# Editing an antibody Fv against the acetyltransferase YdaF

A surface rich in alanine offers little to grip, while exposed charges are costly to bury without a partner. The site considered here, on the ribosomal N-acetyltransferase YdaF from Pseudomonadota, posed both problems, with alanines, a tryptophan and charged residues spread over helices and an adjoining loop. Every structure and binding outcome below came from computation, and none from experiment.

Target sequence: MIGSVGLFKWNPGWRCCTLGYELARSRQGQGLMSEALRAALAWGFKHMALNRIEAQVHPDNQASLTLLERLGFKVEGRARQAGFWLGRYQDLVNLSLLREESALAAAV

Starting antibody Fv: VH: QVQLVQSGAEVKKPGASVKVSCKGSGYSFAAGILHWVRQAPGQRLEWIGEILLIFGITKYNQKFKGRVTLTVDISASTAYMELSSLRSEDTAVYYCARFVFTDNGEIGLAIWGQGTLVTVSS VL: DVVMTQSPLSLPVTPGEPASISCRSSQSLVNRNGFFFLNWYLQKPGQSPQLLIYGISNRFSGVPDRFSGSGSGTDFTLKISRVEAEDVGVYYCMQDAYDEDTFGQGTKVEIK

Co-folded model of the target and the binder:
């Protein structure tokens, strides 16, 4: 089972959106999610003309941070108290992938 | 790895529709992009369109505008190409093919179905 | 539309001799990062196409090293250093750099 993956908050004028996904617990499921993410990113660059794809990850979620880094995302910073879960405010790590930095991007 | 098995040959009359199936095997079927390509007798390969399988979103060759629909049934690991308003010029072998990626980029259409002959004759 | 133009369209060869196929695109197939979106396929008689070369010059898994690709921007070449009987078929270049993918006309390689 792959889980869920999506490109959200699409701004066609700025050619930007946000990557969201649910990382599987198994190694096989993580491999399938990595494959699905590559397909979604390539589609976004090729057919949605995206320039920038963003992601936000809890700083303790090392599996997601590692996966996004392998896909070429770069950390842009830590947003203080950017989310609210489990009865408290939590920091989020902001990451982005730019078209010109990605091997998955088509020509434009 | 994914194998792609297509439905059998079809004979159609002009004006009819055809729906070709492409069944994948393996866990990774929905994790990719599937392309459809045709080849009329003696002619070049011609790209019809592609579908991002996890979302069912599509991009089509504008030549087929309004006549082609690509869909997927993820639970059945099967994709479909439907072509309507058939003409004799649509006589061709229709292929599905899987786009494959490396860790650091694209590869291409590395896995092909066996092809489905569609014959349109009056 | 990106037009892909191959030459020659027919290439009779003698086994053991080299062969060279040219492909030209109407628009650049290199993105600003230097990545390439030009592939080569072989369709043997009665078979589905098979991927030979991707990203201009990378041999796909299992492709013999007698096949090589080169090129830049809009001009690309596939070379077979020593043609073998199993190499007969139609060779296609293909671009996937733009919204719609396009193939060249094909080059039919056959034994003299």
């Amino acid at each position: 089972m792959i889980g869920s993956v999506g490109l959200f908050k699409w701004n066609p004028g700025w050619r930007c959106c946000t990557l969201g996904y649910e990382l599987a617990r198994s190694r096989q499921g993580q491999g399938l999610m990595s494959e699905a993410l590559r397909a979604a990113l390539a589609w976004g660059f090729k057919h949605m003309a995206l320039n920038r794809i963003e992601a936000q990850v809890h700083p303790d979620n090392q599996a997601s941070l590692t996966l996004l880094e392998r896909l070429g995302f770069k950390v842009e910073g830590r947003a203080r108290q950017a989310g609210f879960w489990l009865g408290r405010y939590q920091d989020l790590v902001n990451l982005s992938l730019l078209r010109e930095e990605s091997a998955l991007a088509a020509a434009v | 790895q994914v194998q792609l098995v297509q439905s059998g040959a079809e004979v159609k009359k002009p004006g009819a529709s055809v729906k070709v199936s492409c069944k994948g095997s393996g866990y990774s079927f929905a994790a990719g992009i599937l392309h459809w390509v045709r080849q009329a007798p003696g002619q070049r390969l011609e790209w019809i369109g592609e579908i991002l399988l996890i979302f069912g979103i599509t991009k089509y060759n504008q030549k087929f505008k309004g006549r082609v629909t690509l869909t997927v049934d993820i639970s059945a690991s099967t994709a479909y190409m439907e072509l309507s308003s058939l003409r004799s010029e649509d006589t061709a072998v229709y292929y599905c093919a899987r786009f494959v990626f490396t860790d650091n980029g694209e590869i291409g259409l590395a896995i092909w179905g066996q092809g489905t002959l569609v014959t349109v004759s009056s | 539309d990106v037009v892909m133009t191959q030459s020659p369209l027919s290439l009779p060869v003698t086994p053991g001799e080299p062969a060279s196929i040219s492909c030209r695109s109407s628009q650049s197939l290199v993105n600003r990062n230097g990545f390439f979106f030009l592939n080569w396929y072989l369709q043997k008689p009665g078979q589905s196409p098979q991927l030979l070369i991707y990203g201009i010059s990378n041999r796909f898994s299992g492709v013999p090293d007698r096949f090589s690709g080169s090129g830049s921007g809009t001009d690309f070449t596939l070379k077979i250093s020593r043609v073998e009987a199993e190499d007969v078929g139609v060779y296609y270049c293909m671009q996937d750099a733009y919204d719609e993918d396009t193939f060249g006309q094909g080059t039919k390689v056959e034994i003299k």

Residues are numbered sequentially along each chain, without an antibody numbering scheme. Each step was compared with the parent sequence, the best design up to that point.

## Step 1: Light-chain A97F

The A97F variant showed improved predicted binding to the target. In CDR-L3, light-chain Ala97 had only grazed target Ala106. Phenylalanine lay against both Ala106 and Ala107 and formed a main-chain hydrogen bond with the latter, which light-chain Tyr98 now also reached. The ring probably supplied nonpolar surface that these small residues could rest on. The edit was kept.

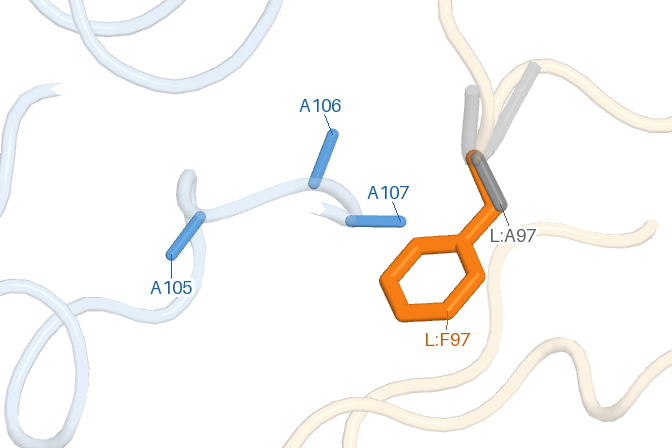
Light-chain A97F, with the old side chain gray, the new one orange, and target Ala105, Ala106 and Ala107 blue. These views use one predicted model apiece and draw its polar contacts as dashes; the text follows the consensus of the predictions, so the two can differ.

## Step 2: Heavy-chain G32Q and K59D, light-chain F97G

Carrying G32Q, K59D and F97G, the antibody was predicted to be a weaker binder than the parent sequence. Light-chain Gly97 retained the main-chain hydrogen bond but lost the packing against target Ala106 and Ala107. Heavy-chain Gln32 gained a hydrogen bond to target Glu35, and Asp59, like the lysine before it, contacted target Trp43 and His47. Losing the ring was a plausible cause, though not isolated here. All three edits were discarded.

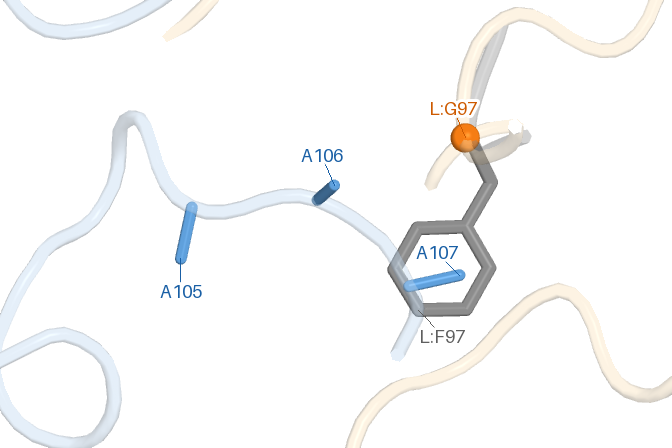
Light-chain F97G beside target Ala105, Ala106 and Ala107.

## Step 3: Heavy-chain I33F, light-chain D99E

The modelled interface after I33F and D99E was plausibly less stable. Heavy-chain Phe33 still met target Ala39 and Trp43, and light-chain Glu99 still hydrogen-bonded to target His47. However, heavy-chain Glu50 lost its salt bridge to target Lys46 and its packing against Trp43 and His47. Either larger side chain may have crowded this region, and neither was kept.

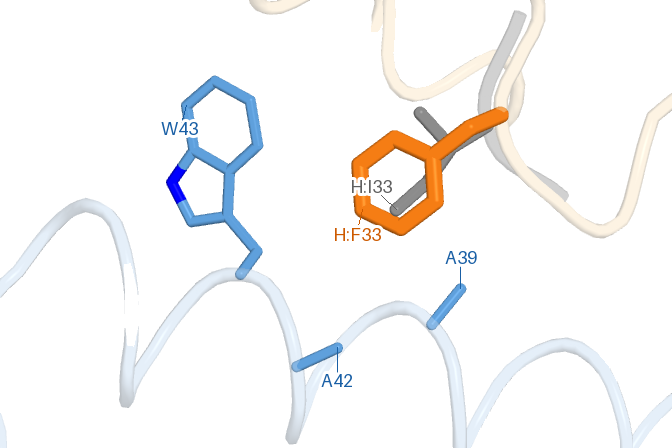
Heavy-chain I33F beside target Ala39, Ala42 and Trp43.

## Step 4: Heavy-chain D103P

The D103P variant showed essentially unchanged predicted binding. Heavy-chain Asp103, in CDR-H3, had made a salt bridge and a backbone hydrogen bond with target Arg38, whereas proline only brushed Arg38 and Arg70. Those polar bonds may have done little more than repay the cost of displacing water. Aspartate was retained.

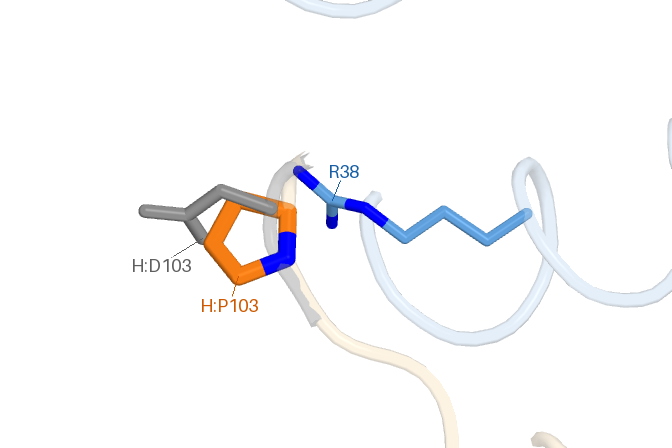
Heavy-chain D103P beside target Arg38.

## Step 5: Heavy-chain I57L, light-chain F35N

With I57L and F35N, the antibody was expected to bind more strongly than the parent sequence. Heavy-chain Leu57 preserved the contact with target Trp43, and light-chain Asn35 that with target Ala103. Nearby, light-chain Asn33 exchanged a hydrogen bond to the backbone of target Glu100 for packing against Ser102. These contacts did not clearly explain the gain or assign it to either edit. Both were carried forward.

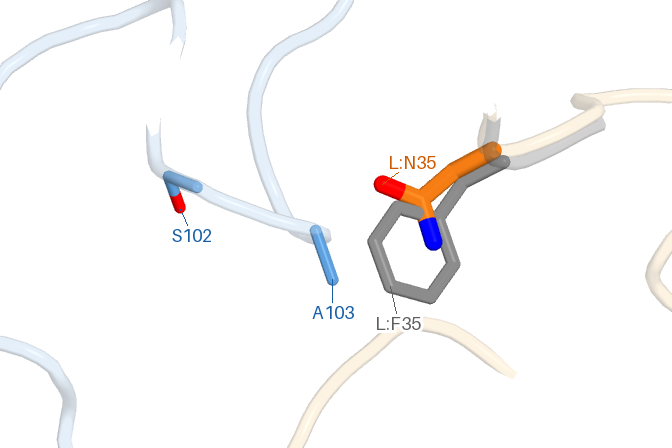
Light-chain F35N beside target Ser102 and Ala103.

## Step 6: Light-chain F97S

After F97S, the computed interface was plausibly less stable. Light-chain Ser97 scarcely reached target Ala106 and Ala107, and the main-chain hydrogen bond disappeared. New hydrogen bonds from light-chain Asn33 to the target backbone apparently did not compensate. Together with the alanine and glycine variants, this suggested that position 97 needed bulk. Phenylalanine stayed.

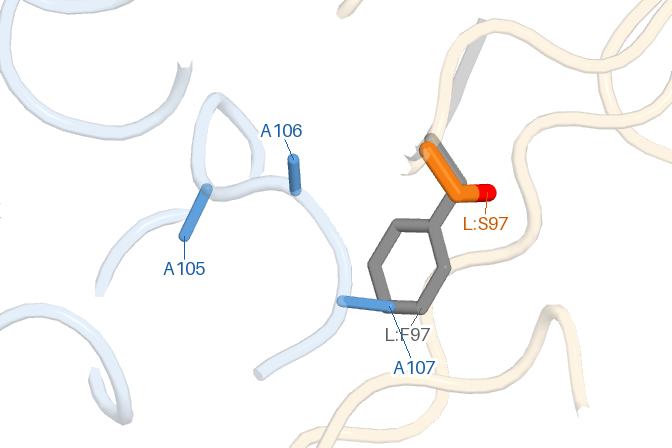
Light-chain F97S beside target Ala105, Ala106 and Ala107.

## Step 7: Heavy-chain L57F, light-chain Y98F

The variant with L57F and Y98F showed about the same predicted binding. Heavy-chain Phe57 rested on target Trp43 as leucine had, and light-chain Phe98 met target Ala107 as tyrosine had. Adding a ring at one site and removing a hydroxyl at the other seemed to preserve the nonpolar packing. Neither edit was adopted.

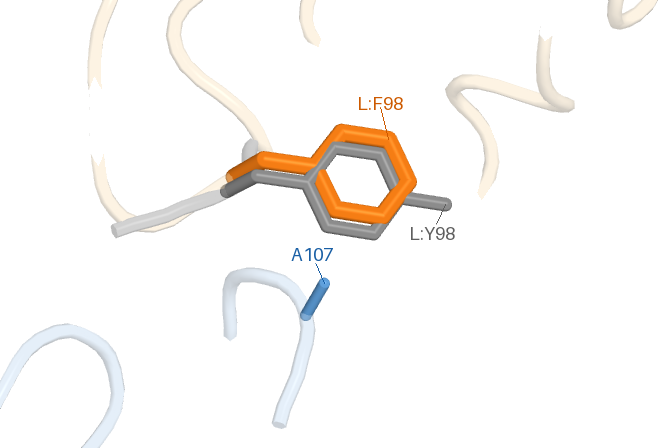
Light-chain Y98F beside target Ala107.

## Step 8: Heavy-chain F55R

Carrying F55R, the antibody was predicted to bind much like the parent sequence. In CDR-H2, heavy-chain Phe55 had covered Val5 and Gly6 on a target strand, while arginine kept only the Gly6 contact. Its long aliphatic stem may have partly replaced the ring. The edit was not kept.

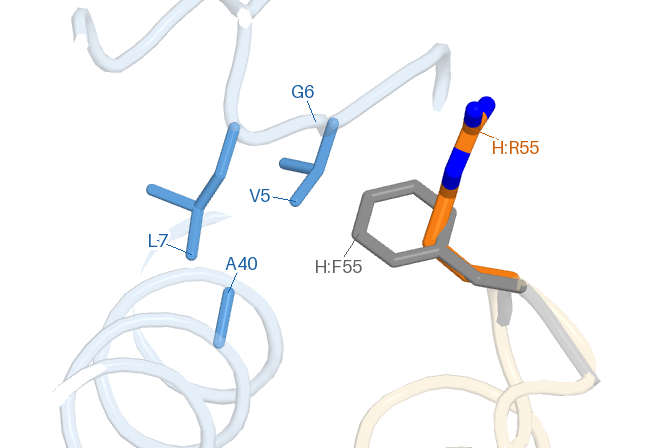
Heavy-chain F55R beside target Val5, Gly6, Leu7 and Ala40.

## Step 9: Light-chain F37L

The modelled interface after F37L was plausibly less stable. Light-chain Phe37, in CDR-L1, had spanned target Ala105 and Ala106, but leucine reached only Ala106, and neighbouring light-chain contacts rearranged. Hydrophobicity alone appeared insufficient without the breadth of the ring, so phenylalanine remained.

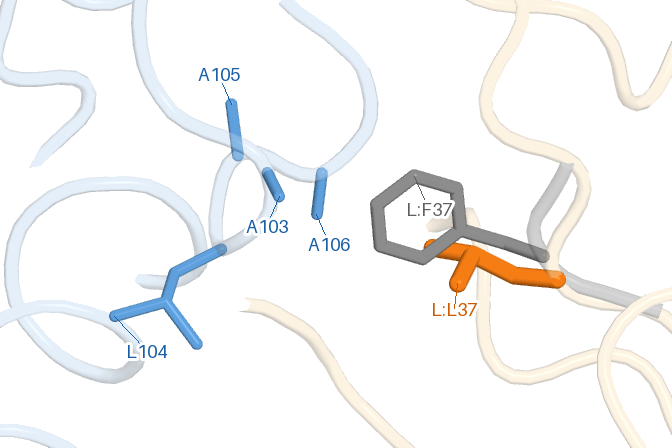
Light-chain F37L beside target Ala103, Leu104, Ala105 and Ala106.

## Step 10: Heavy-chain L52F and F101Y, light-chain R32K

The variant with L52F, F101Y and R32K showed improved predicted binding. Heavy-chain Phe52 covered target Ala39, Ala40 and Trp43 as leucine had, perhaps more fully. Heavy-chain Tyr101 kept the packing against target Arg38, Ala39, Ala42 and Leu104 and added a backbone hydrogen bond with Arg38. Light-chain Lys32 still touched target Glu100 but lacked arginine's salt bridge.

Elsewhere, heavy-chain Asp103 gained a salt bridge to target Arg70, while heavy-chain Glu50 lost its bridge to target Lys46. No single edit could be credited, and all three entered the parent sequence.

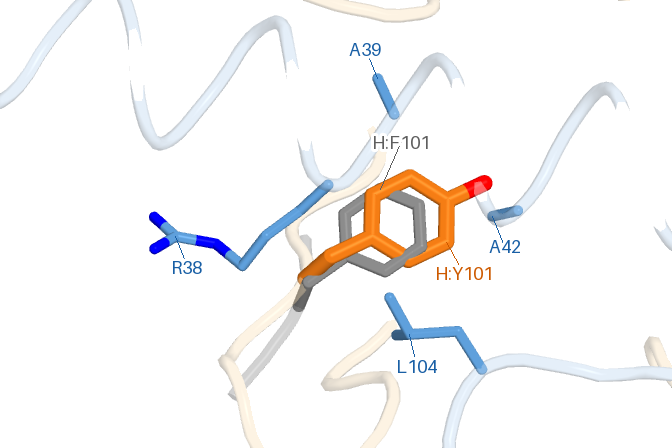
Heavy-chain F101Y beside target Arg38, Ala39, Ala42 and Leu104.

## Step 11: Heavy-chain E50P, F52R and Y101W

With E50P, F52R and Y101W, the antibody was expected to be a far weaker binder than the parent sequence. Heavy-chain Pro50 lost glutamate's packing and hydrogen bond with target His47. Heavy-chain Arg52 hydrogen-bonded to the backbone of target Val5 but gave up Ala39, while heavy-chain Trp101 reproduced tyrosine's contacts. A charge on a nonpolar patch, backbone strain from proline or the larger indole could each have contributed. The set was discarded.

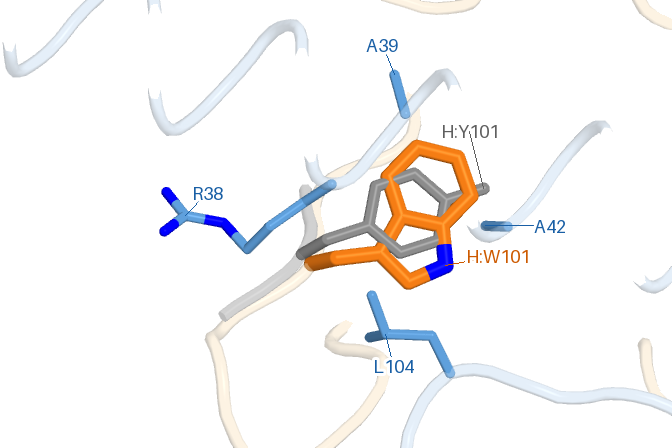
Heavy-chain Y101W beside target Arg38, Ala39, Ala42 and Leu104.

## Step 12: Heavy-chain S28G, T102S and E106P

After S28G, T102S and E106P, the computed interface was plausibly as stable as before. Heavy-chain Gly28 loosened serine's contact with target Leu32. Heavy-chain positions 102 and 106 only skimmed target Leu104 before and after, which probably explained their tolerance. The parent sequence was retained.

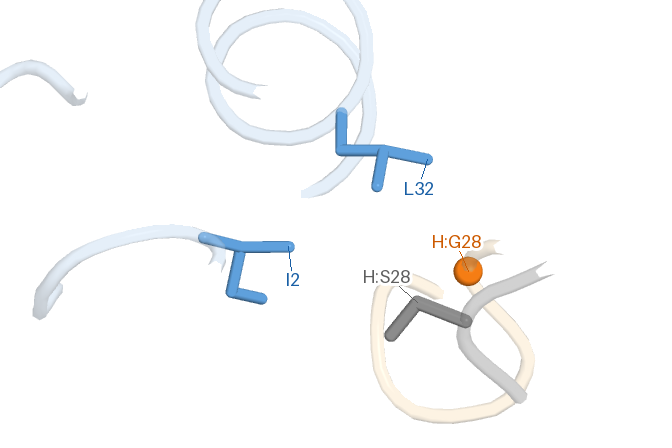
Heavy-chain S28G beside target Ile2 and Leu32.

## Step 13: Heavy-chain S28G and F52T

The variant with S28G and F52T showed reduced predicted binding. Heavy-chain Gly28 again made little contact with target Leu32. Heavy-chain Thr52 held on to target Trp43 but lost Ala39 and Ala40. Because S28G had been tolerated alongside other edits, the short, polar threonine was the likelier cause. Both edits were dropped.

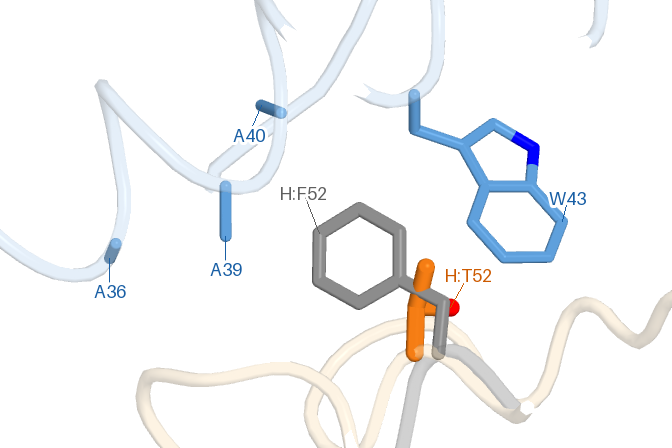
Heavy-chain F52T beside target Ala36, Ala39, Ala40 and Trp43.

## Step 14: Heavy-chain F52H

Carrying F52H, the antibody was predicted to bind more weakly than the parent sequence. Heavy-chain His52 likewise kept target Trp43 and lost both alanines, although heavy-chain Phe55 picked up target Ala40. This isolated edit suggested that a smaller, polar ring was a poor partner for the alanine methyl groups. Phenylalanine was kept.

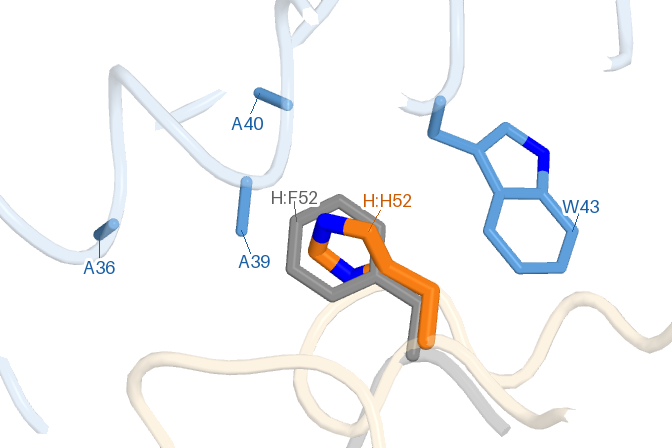
Heavy-chain F52H beside target Ala36, Ala39, Ala40 and Trp43.

## Step 15: Heavy-chain T102S and N104E, light-chain E100P

The modelled interface after T102S, N104E and E100P was plausibly as stable as before. With old and new residues alike, heavy-chain position 102 only grazed target Arg38 and Leu104, heavy-chain position 104 grazed target Ala103, and light-chain position 100 made no consistent contact. These peripheral edits were not adopted.

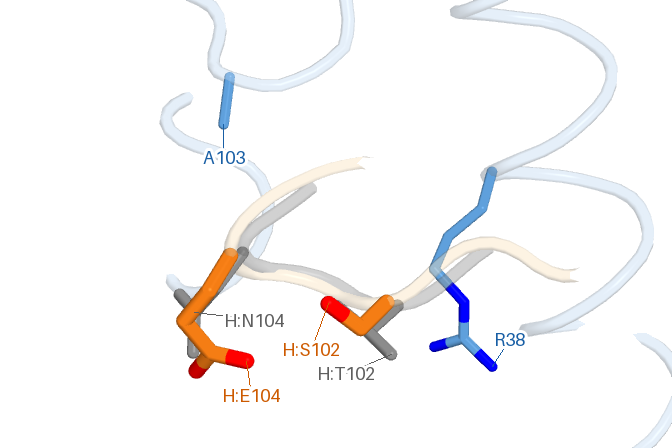
Heavy-chain T102S and N104E beside target Arg38 and Ala103.

## The resulting design and what YdaF wants

The best design combined heavy-chain L52F, I57L and F101Y with light-chain R32K, F35N and A97F. Its predicted binding was far better than that of the starting Fv, and its interface was modelled with confidence.

Final sequence: VH: QVQLVQSGAEVKKPGASVKVSCKGSGYSFAAGILHWVRQAPGQRLEWIGEIFLIFGLTKYNQKFKGRVTLTVDISASTAYMELSSLRSEDTAVYYCARFVYTDNGEIGLAIWGQGTLVTVSS VL: DVVMTQSPLSLPVTPGEPASISCRSSQSLVNKNGNFFLNWYLQKPGQSPQLLIYGISNRFSGVPDRFSGSGSGTDFTLKISRVEAEDVGVYYCMQDFYDEDTFGQGTKVEIK

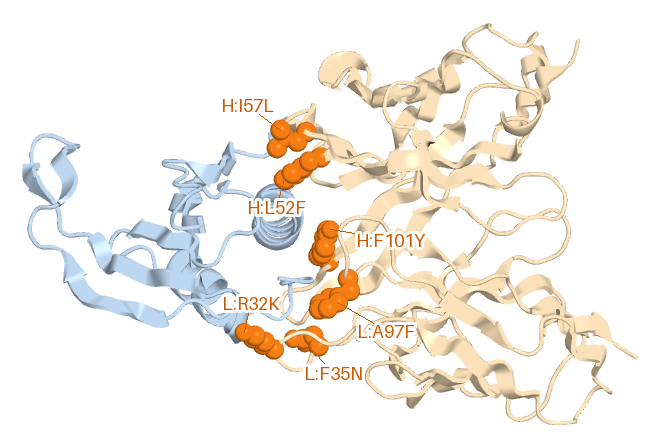
The final complex, with the target pale blue, the antibody pale orange and the side chains that differ from the start as orange spheres.

The predictions favored broad, largely nonpolar side chains over the target's alanines. On the helix, heavy-chain Phe52 covered target Ala39, Ala40 and Trp43, supported by heavy-chain Ile33 and Leu57, while heavy-chain Tyr101 spanned from target Arg38 to Leu104. On the loop, light-chain Phe37 and Phe97 covered target Ala105 to Ala107. Polar partners bordered these patches: heavy-chain Arg98 met target Glu35, light-chain Asp101 met target Lys46, and heavy-chain Glu50 and light-chain Asp99 met target His47.

Heavy-chain positions 55 and 103 and the lightly touching parts of CDR-H3 tolerated the edits tried. The predictions disfavored small or polar residues at heavy-chain position 52 and smaller side chains at light-chain positions 37 and 97. Less certainly, because the evidence came from combined edits, they also disfavored disturbing the packing of heavy-chain Glu50 against target His47.